# Mutations in a nanobody modelled against a Comamonas DUF4224 protein

The target is a DUF4224 domain-containing protein from Comamonas.

Target sequence: MSTFLTPDEIKELTGIARGKAGKTREMLQAATLRTMKIPFFLNAVGRPIVTRHSIEGQAIQEDSTETWEPAFSHG

Starting nanobody, numbered sequentially along the chain: QVQLQESGGGLVMTGGSLRLSCAVSGRTDSLNTMAWFRQAPGKEREFVSGMWLGISLTYSADSVKDRFTISRDKTKNTVYLQMNSLKPEDTAVYYCAAIDKARLTTRLGRREMDYWGQGTQVTVSS

Predicted structure:
């Protein structure tokens, strides 16, 4: 099993198979990875690079939802 | 509309092995993740082992990672938990759980799970 997710695995993970509305597939995949809070890098041609370790690192984070929530003025 | 049903639980001596099965029915293609949890009396339900189905990657809790293996038979819509070198502290009700693809998450916490089975009892005696 390789260190990096394949393009097909990134498609399966994000649900993004093609570009849309003036955005490339890679741009949409990157945006989805950000929403999922998965660490990734972009290579020189803009393709998302995701390690299997990054997925494992997100598996059990008890307070990730609380720590990710945008700061709001609560008083 | 996904139903999960566990089987394979039972009584086993310390050091023994069991294989649990989780049969999946309904819209089986709607799932991104399958996982096993367990709950001992008086304790909270805790994560045991999980699998991200679309990328064929598995992850297990540190306490079981050298002894328990999650696997999948896609043709039978069944996920397994092979439990080896069982200890009395593994005694619990084991639950199968799953996450719907619409959730867009890779987290395996119990709050992320959309579907749960009814559980199967595993008892490890001294």
């Amino acid at each position: 099993m390789s260190t990096f997710l394949t393009p097909d695995e990134i498609k399966e993970l994000t649900g993004i198979a093609r570009g849309k509305a003036g955005k490339t597939r890679e741009m949409l995949q990157a945006a989805t990875l950000r929403t999922m809070k998965i660490p990734f890098f972009l290579n020189a041609v803009g393709r998302p690079i995701v390690t299997r370790h990054s997925i494992e690192g997100q598996a059990i984070q008890e307070d990730s939802t609380e720590t990710w929530e945008p700061a709001f003025s609560h008083g | 509309q996904v139903q999960l049903q566990e089987s394979g639980g039972g009584l086993v001596m310390t050091g023994g092995s069991l294989r649990l099965s989780c049969a999946v029915s309904g819209r089986t293609d709607s799932l991104n993740t399958m996982a096993w949890f367990r709950q001992a009396p008086g304790k909270e339900r805790e994560f045991v082992s999980g699998m991200w189905l679309g990328i064929s990657l598995t992850y297990s809790a540190d306490s079981v990672k050298d002894r328990f293996t999650i696997s999948r038979d896609k043709t039978k819509n069944t996920v397994y938990l092979q439990m080896n070198s069982l200890k009395p502290e593994d005694t619990a009700v084991y639950y199968c759980a799953a996450i719907d693809k619409a959730r867009l998450t890779t987290r395996l916490g119990r709050r992320e799970m959309d579907y749960w089975g009814q559980g199967t009892q595993v008892t490890v005696s001294s």

Nothing here is measured: every structure and every effect on binding is a model's prediction.

## Leu104Ile

The first candidate replaces Leu104, in the nanobody's CDR3, which only grazes target Thr14 and Met36. Predicted affinity falls. Ile104 rests against Met36, but nanobody Ile55 loses its contact with target Leu5, so the local gain may come at the cost of fit elsewhere. The starting design remains the parent sequence.

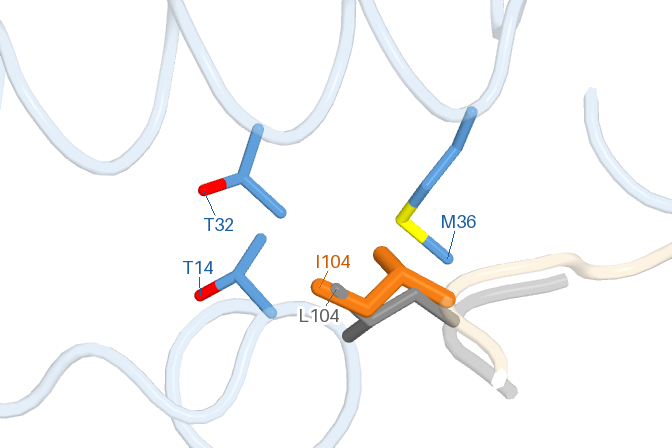
Leu104Ile near target Thr14, Thr32 and Met36, with the old side chain in gray, the new one in orange and target residues in blue. Throughout, dashed lines are the polar contacts of just the one model drawn; only those that persist from model to model count as bonds in the text.

## Thr105Val

Thr105, also in CDR3, makes only glancing contact with target Met36. Valine here is predicted to weaken binding greatly, and no reliable pose emerges. The mutation swaps a hydroxyl for a methyl group, so the hydroxyl may help shape the loop, although the target contacts do not explain the loss.

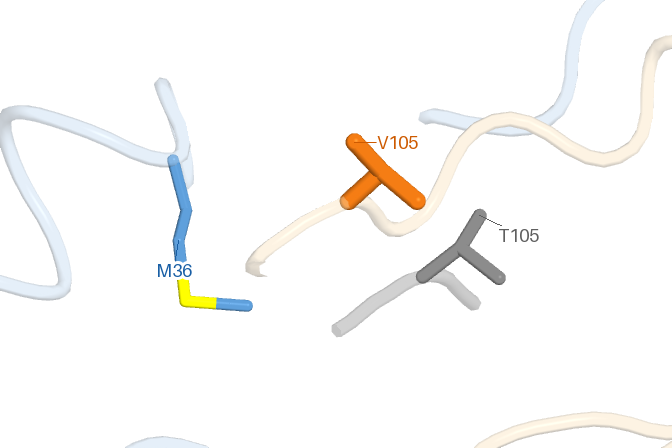
Thr105Val beside target Met36.

## Glu112Tyr

Glu112 in CDR3 has no persistent contact with the target. Its mutation to tyrosine is predicted to be beneficial, and this candidate becomes the parent sequence. Tyr112 hydrogen-bonds to target Asp63, and nanobody Arg107 gains a salt bridge to the same residue, while framework Phe47 leaves target Ile60. Removing a negative charge near target Glu62 and Asp63 probably helps, as does adding a long hydrogen-bond donor.

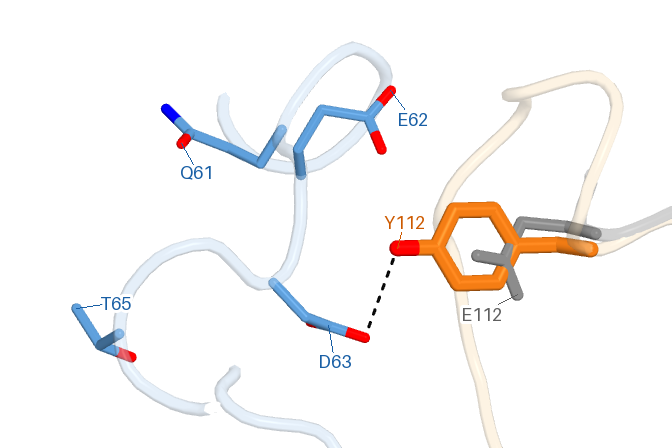
Glu112Tyr with target Gln61, Glu62, Asp63 and Thr65.

## Gly54Ala

In CDR2, Gly54 brushes target Glu9 and Glu12. With alanine in its place, predicted affinity rises, and the mutation joins Tyr112 in the parent sequence. Ala54 packs against Glu12 and Leu13 on a target helix, suggesting that its methyl group fills a small gap. Nanobody Tyr112 loses its earlier hydrogen bond to target Asp63 and binds that residue's backbone instead.

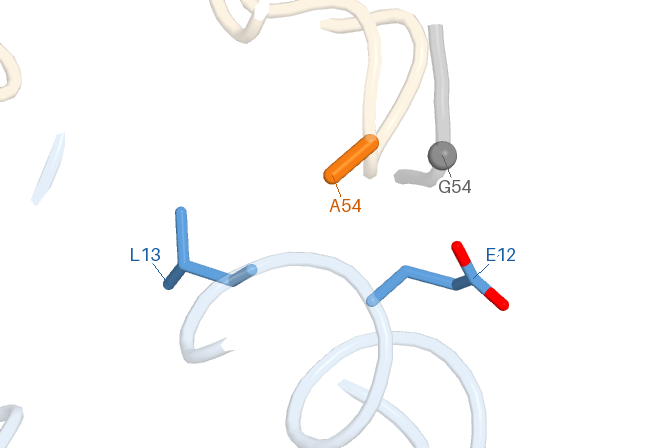
Gly54Ala with target Glu12 and Leu13.

## Leu104Thr

In the current parent sequence, CDR3 Leu104 lies against target Thr35. Threonine at this position is predicted to be strongly deleterious. It scarcely reaches Thr35 or Met36, and nanobody Ala54 loses target Leu13, although nanobody Thr106 picks up target Ile38. A shorter, more polar side chain that branches close to the backbone seems a poor substitute for leucine against this helix.

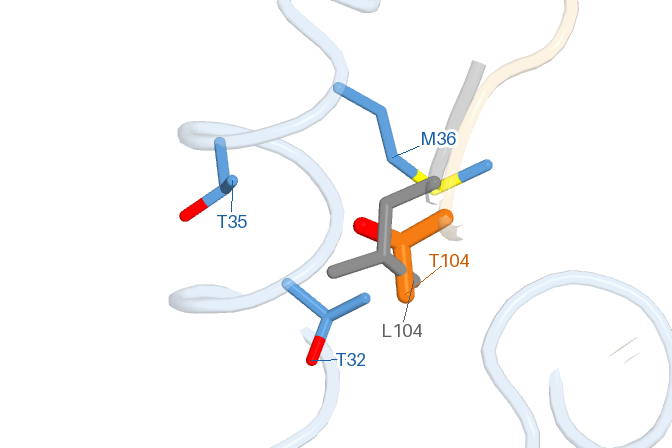
Leu104Thr with target Thr32, Thr35 and Met36.

## Arg107Glu

This candidate reverses the charge of Arg107 in CDR3, which packs against target Gln61 and forms a salt bridge with Asp63, but also sits near the like-charged Lys37. Predicted affinity falls sharply, and the complex cannot be modelled with confidence. Glutamate would turn the attraction to Asp63 into repulsion, which probably outweighs any benefit from Lys37.

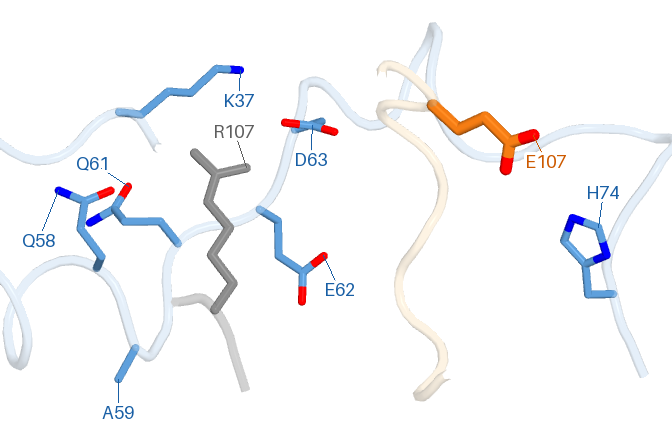
Arg107Glu laid onto the parent sequence's pose, with target residues including Lys37, Gln61, Glu62 and Asp63.

## Tyr112His

Tyr112 in CDR3 is hydrogen-bonded to the backbone of target Asp63. Exchanging it for histidine is predicted to weaken binding. His112 holds no lasting contact with the target, and a contact gained between nanobody Thr106 and target Ile38 does not compensate. Histidine can also donate a hydrogen bond, but is probably too short to make this one.

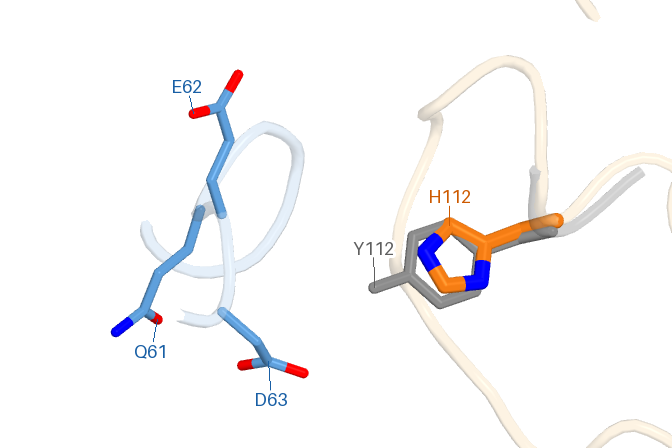
Tyr112His with target Gln61, Glu62 and Asp63.

## Leu108Val

Leu108 in CDR3 both packs against target Ala59 and shares a backbone-to-backbone hydrogen bond with it. Valine brings a large fall in predicted affinity and leaves the pose unresolved. The backbone atoms are the same, but a shorter, β-branched side chain may disturb both the packing and the loop geometry that the hydrogen bond needs.

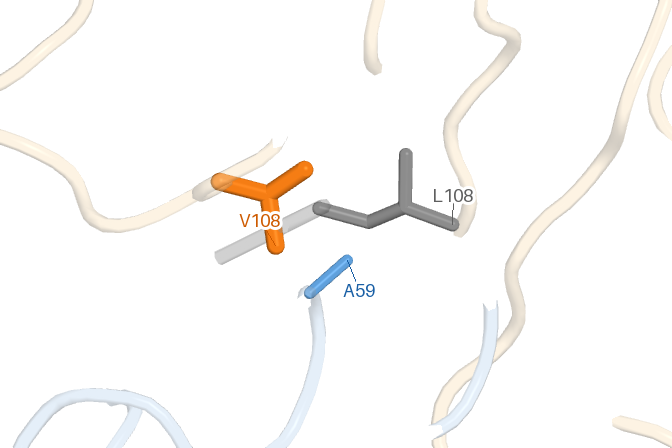
Leu108Val beside target Ala59.

## Tyr112Glu

Here CDR3 Tyr112, with its hydrogen bond to the target Asp63 backbone, reverts to the original glutamate while Ala54 stays in place. The reversion is predicted to be strongly deleterious. Glu112 finds no stable partner, and nanobody Leu108 loses its backbone bond to target Ala59, although nanobody Thr106 gains target Ile38. Glutamate fares worse than histidine, consistent with a penalty for negative charge near this acidic loop on top of the lost tyrosine bond.

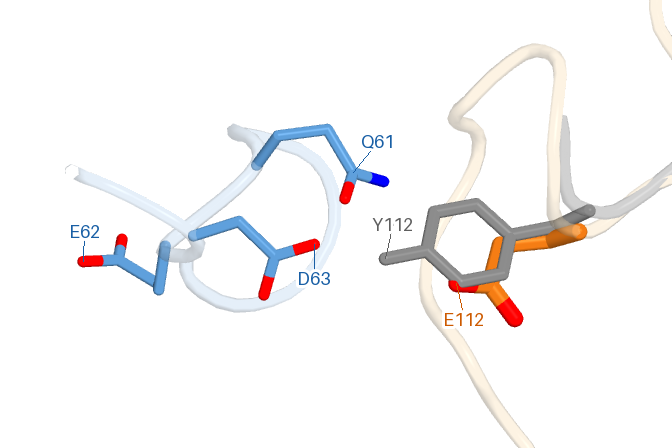
Tyr112Glu with target Gln61, Glu62 and Asp63.

## Leu57Tyr

Leu57 in CDR2 nestles among target Met1, Arg52, Ile55 and Glu56. When it becomes tyrosine, predicted affinity falls. Tyr57 keeps Arg52 and Glu56 and adds a hydrogen bond to the latter, but gives up Met1 and Ile55. Packing against target Glu56 also passes from nanobody Trp52 to nanobody Tyr59. Leucine's nonpolar fit appears to be worth more than the new polar bond.

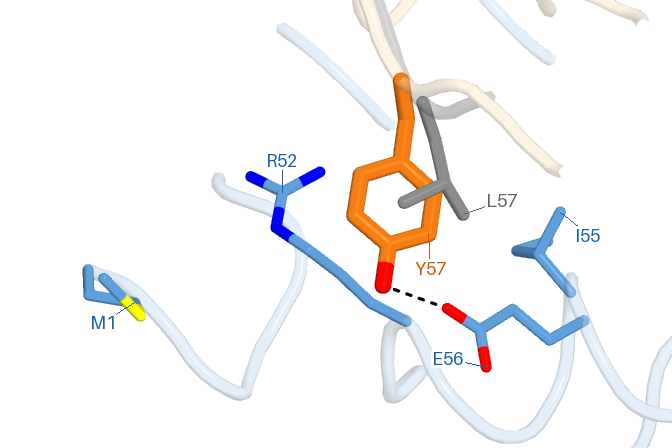
Leu57Tyr with target Met1, Arg52, Ile55 and Glu56.

## Ile55Tyr

The nanobody's Ile55, in CDR2, packs against target Leu5, Glu9 and the target's own Ile55. Tyrosine is predicted to weaken binding severely, and no dependable pose is obtained. The likely reason is that a large, rigid ring cannot fit a largely nonpolar space suited to a compact aliphatic side chain.

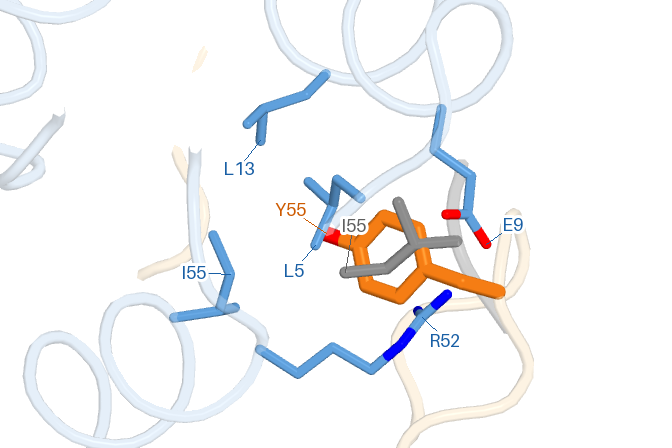
Ile55Tyr with target Leu5, Glu9, Leu13, Arg52 and Ile55.

## Tyr59Ile

Tyr59 in CDR2 covers target Ala59 and Ile60. On mutation to isoleucine, predicted affinity falls steeply. Ile59 merely skims target Glu56. Nanobody Thr106 gains target Ile38, but CDR3 otherwise loosens: Arg107 loses target Gln61 and Asp63, and Tyr112 loses its bond to the Asp63 backbone. The aromatic ring may steady the end of the target helix and thereby position the following loop for CDR3.

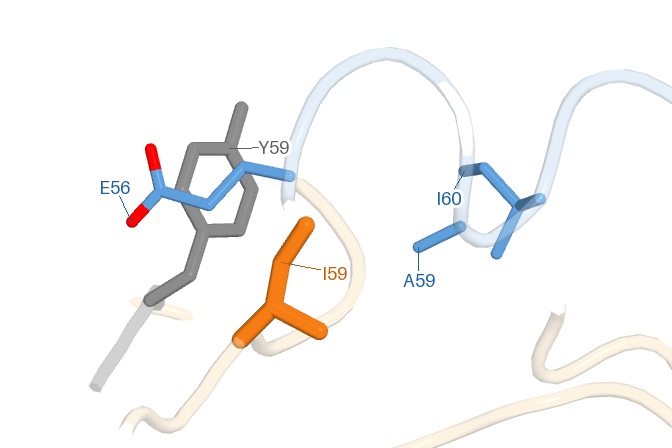
Tyr59Ile with target Glu56, Ala59 and Ile60.

## Leu57Ile

This candidate puts an isomer in place of CDR2 Leu57, which contacts target Met1, Arg52, Ile55 and Glu56. The change is predicted to be strongly deleterious. Ile57 retains only Arg52 and Ile55. Nanobody Ala54 and Leu104 lose target Leu13 and Thr35, respectively, while Thr106 gains target Ile38. Taken with the tyrosine result, this suggests that the site depends on leucine's shape, and that hydrophobicity alone is insufficient.

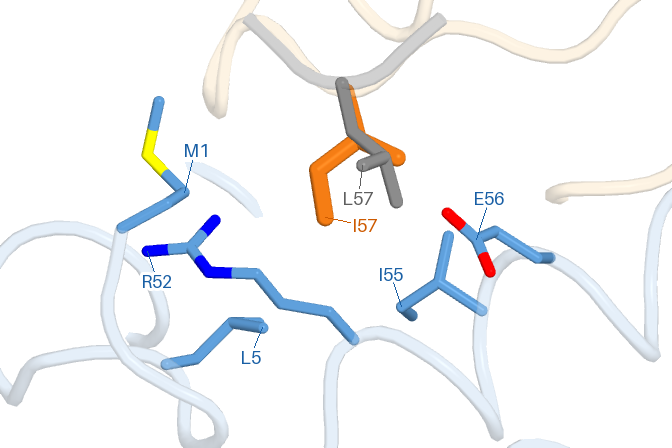
Leu57Ile with target Met1, Leu5, Arg52, Ile55 and Glu56.

## Gly109Arg

Gly109 in CDR3 lightly touches target Ala59 and Glu62. Arginine here is predicted to be neutral, so the parent sequence keeps glycine. Arg109 packs against target Ile60, hydrogen-bonds to its backbone and forms a salt bridge with Glu62, while nanobody Arg107 gains a hydrogen bond to target Gln58. However, nanobody Tyr112 lets go of the target Asp63 backbone. That loss, and perhaps the cost of ordering a long side chain, may cancel the gains.

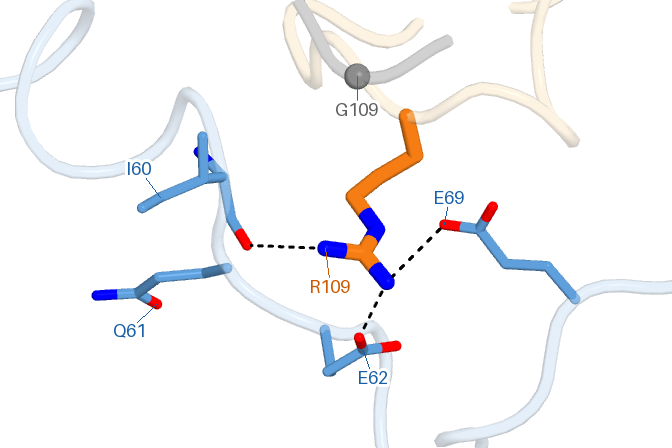
Gly109Arg with target Ile60, Gln61, Glu62 and Glu69.

## Leu104Ile with Ala54 and Tyr112

The first mutation recurs in the current parent sequence, where CDR3 Leu104 rests on target Thr35. This time it is predicted to weaken binding greatly. Ile104 contacts both Thr35 and Met36, and nanobody Tyr59 and Thr106 gain target Glu56 and Ile38, respectively, yet nanobody Ala54 loses target Leu13. Every candidate with a β-branched residue at 104 loses a CDR2 contact, suggesting that such side chains shift how the nanobody sits.

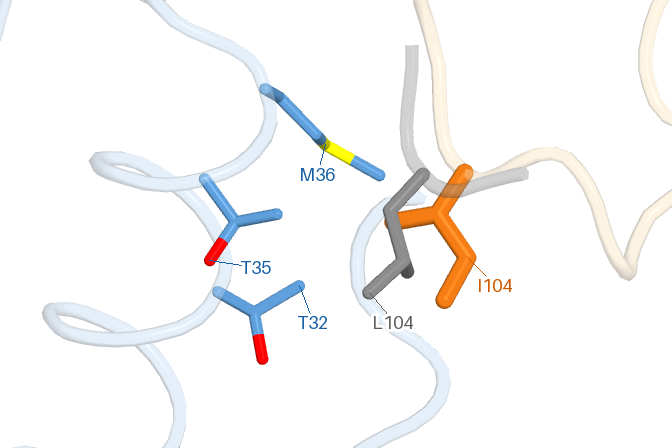
Leu104Ile with target Thr32, Thr35 and Met36.

## Thr106Val

Thr106 in CDR3 packs against target Ile55 in the parent sequence. Valine is predicted to strengthen binding, and the mutation is carried forward. Val106 contacts target Ile38, Ile55 and Gln58, and nanobody Arg107 gains a hydrogen bond to Gln58. Replacing the hydroxyl with a methyl group probably suits the nonpolar patch formed by the target isoleucines. The same exchange has the opposite predicted effect at neighbouring position 105, which hardly meets the target.

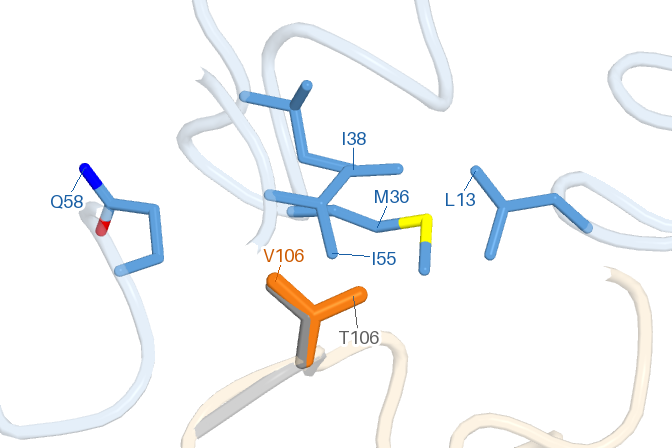
Thr106Val with target Leu13, Met36, Ile38, Ile55 and Gln58.

## The resulting design

The best design combines Gly54Ala, Thr106Val and Glu112Tyr. Its predicted affinity is far higher than that of the starting nanobody, and its interface is modelled with confidence.

Final sequence: QVQLQESGGGLVMTGGSLRLSCAVSGRTDSLNTMAWFRQAPGKEREFVSGMWLAISLTYSADSVKDRFTISRDKTKNTVYLQMNSLKPEDTAVYYCAAIDKARLTVRLGRRYMDYWGQGTQVTVSS

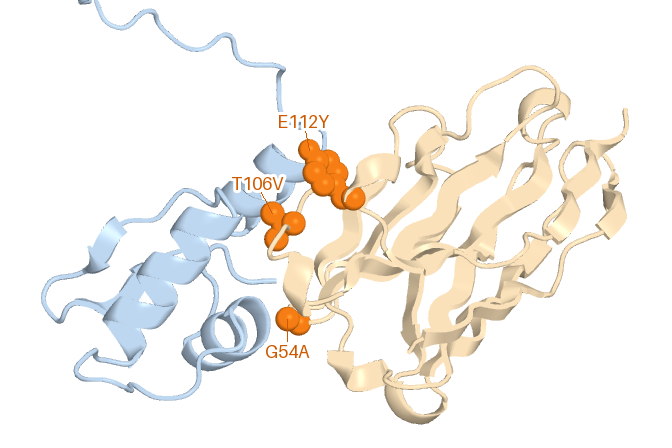
The whole final complex, with the target in pale blue, the nanobody in pale orange and the side chains that differ from the start as orange spheres.

## What the target asks of a binder

The predictions favor close nonpolar packing around the target helix bearing Ile55, Glu56 and Ala59. CDR2 supplies Trp52, which is never varied, together with a compact isoleucine at 55, leucine at 57 and an aromatic tyrosine at 59. A small alanine at 54 extends this surface to target Glu12 and Leu13. In CDR3, the favored residues are leucine at 104 against target Thr35, threonine at 105, valine at 106 against target Ile38 and Ile55, and leucine at 108, whose backbone pairs with target Ala59.

At the target's acidic loop, the predictions favor positive charge and a donor with sufficient reach. Nanobody Arg107 pairs with target Asp63, the unvaried Arg111 pairs with target Glu62, and Tyr112 bonds to the Asp63 backbone. A further arginine at 109 brings no predicted gain.

The predictions disfavor glutamate at nanobody positions 107 and 112, the shorter histidine at 112, bulky tyrosine at 55 or 57, isoleucine at 59, valine at 105, and β-branched replacements for the leucines at 57, 104 and 108. Throughout, a new contact is best judged by whether the rest of the interface holds its place.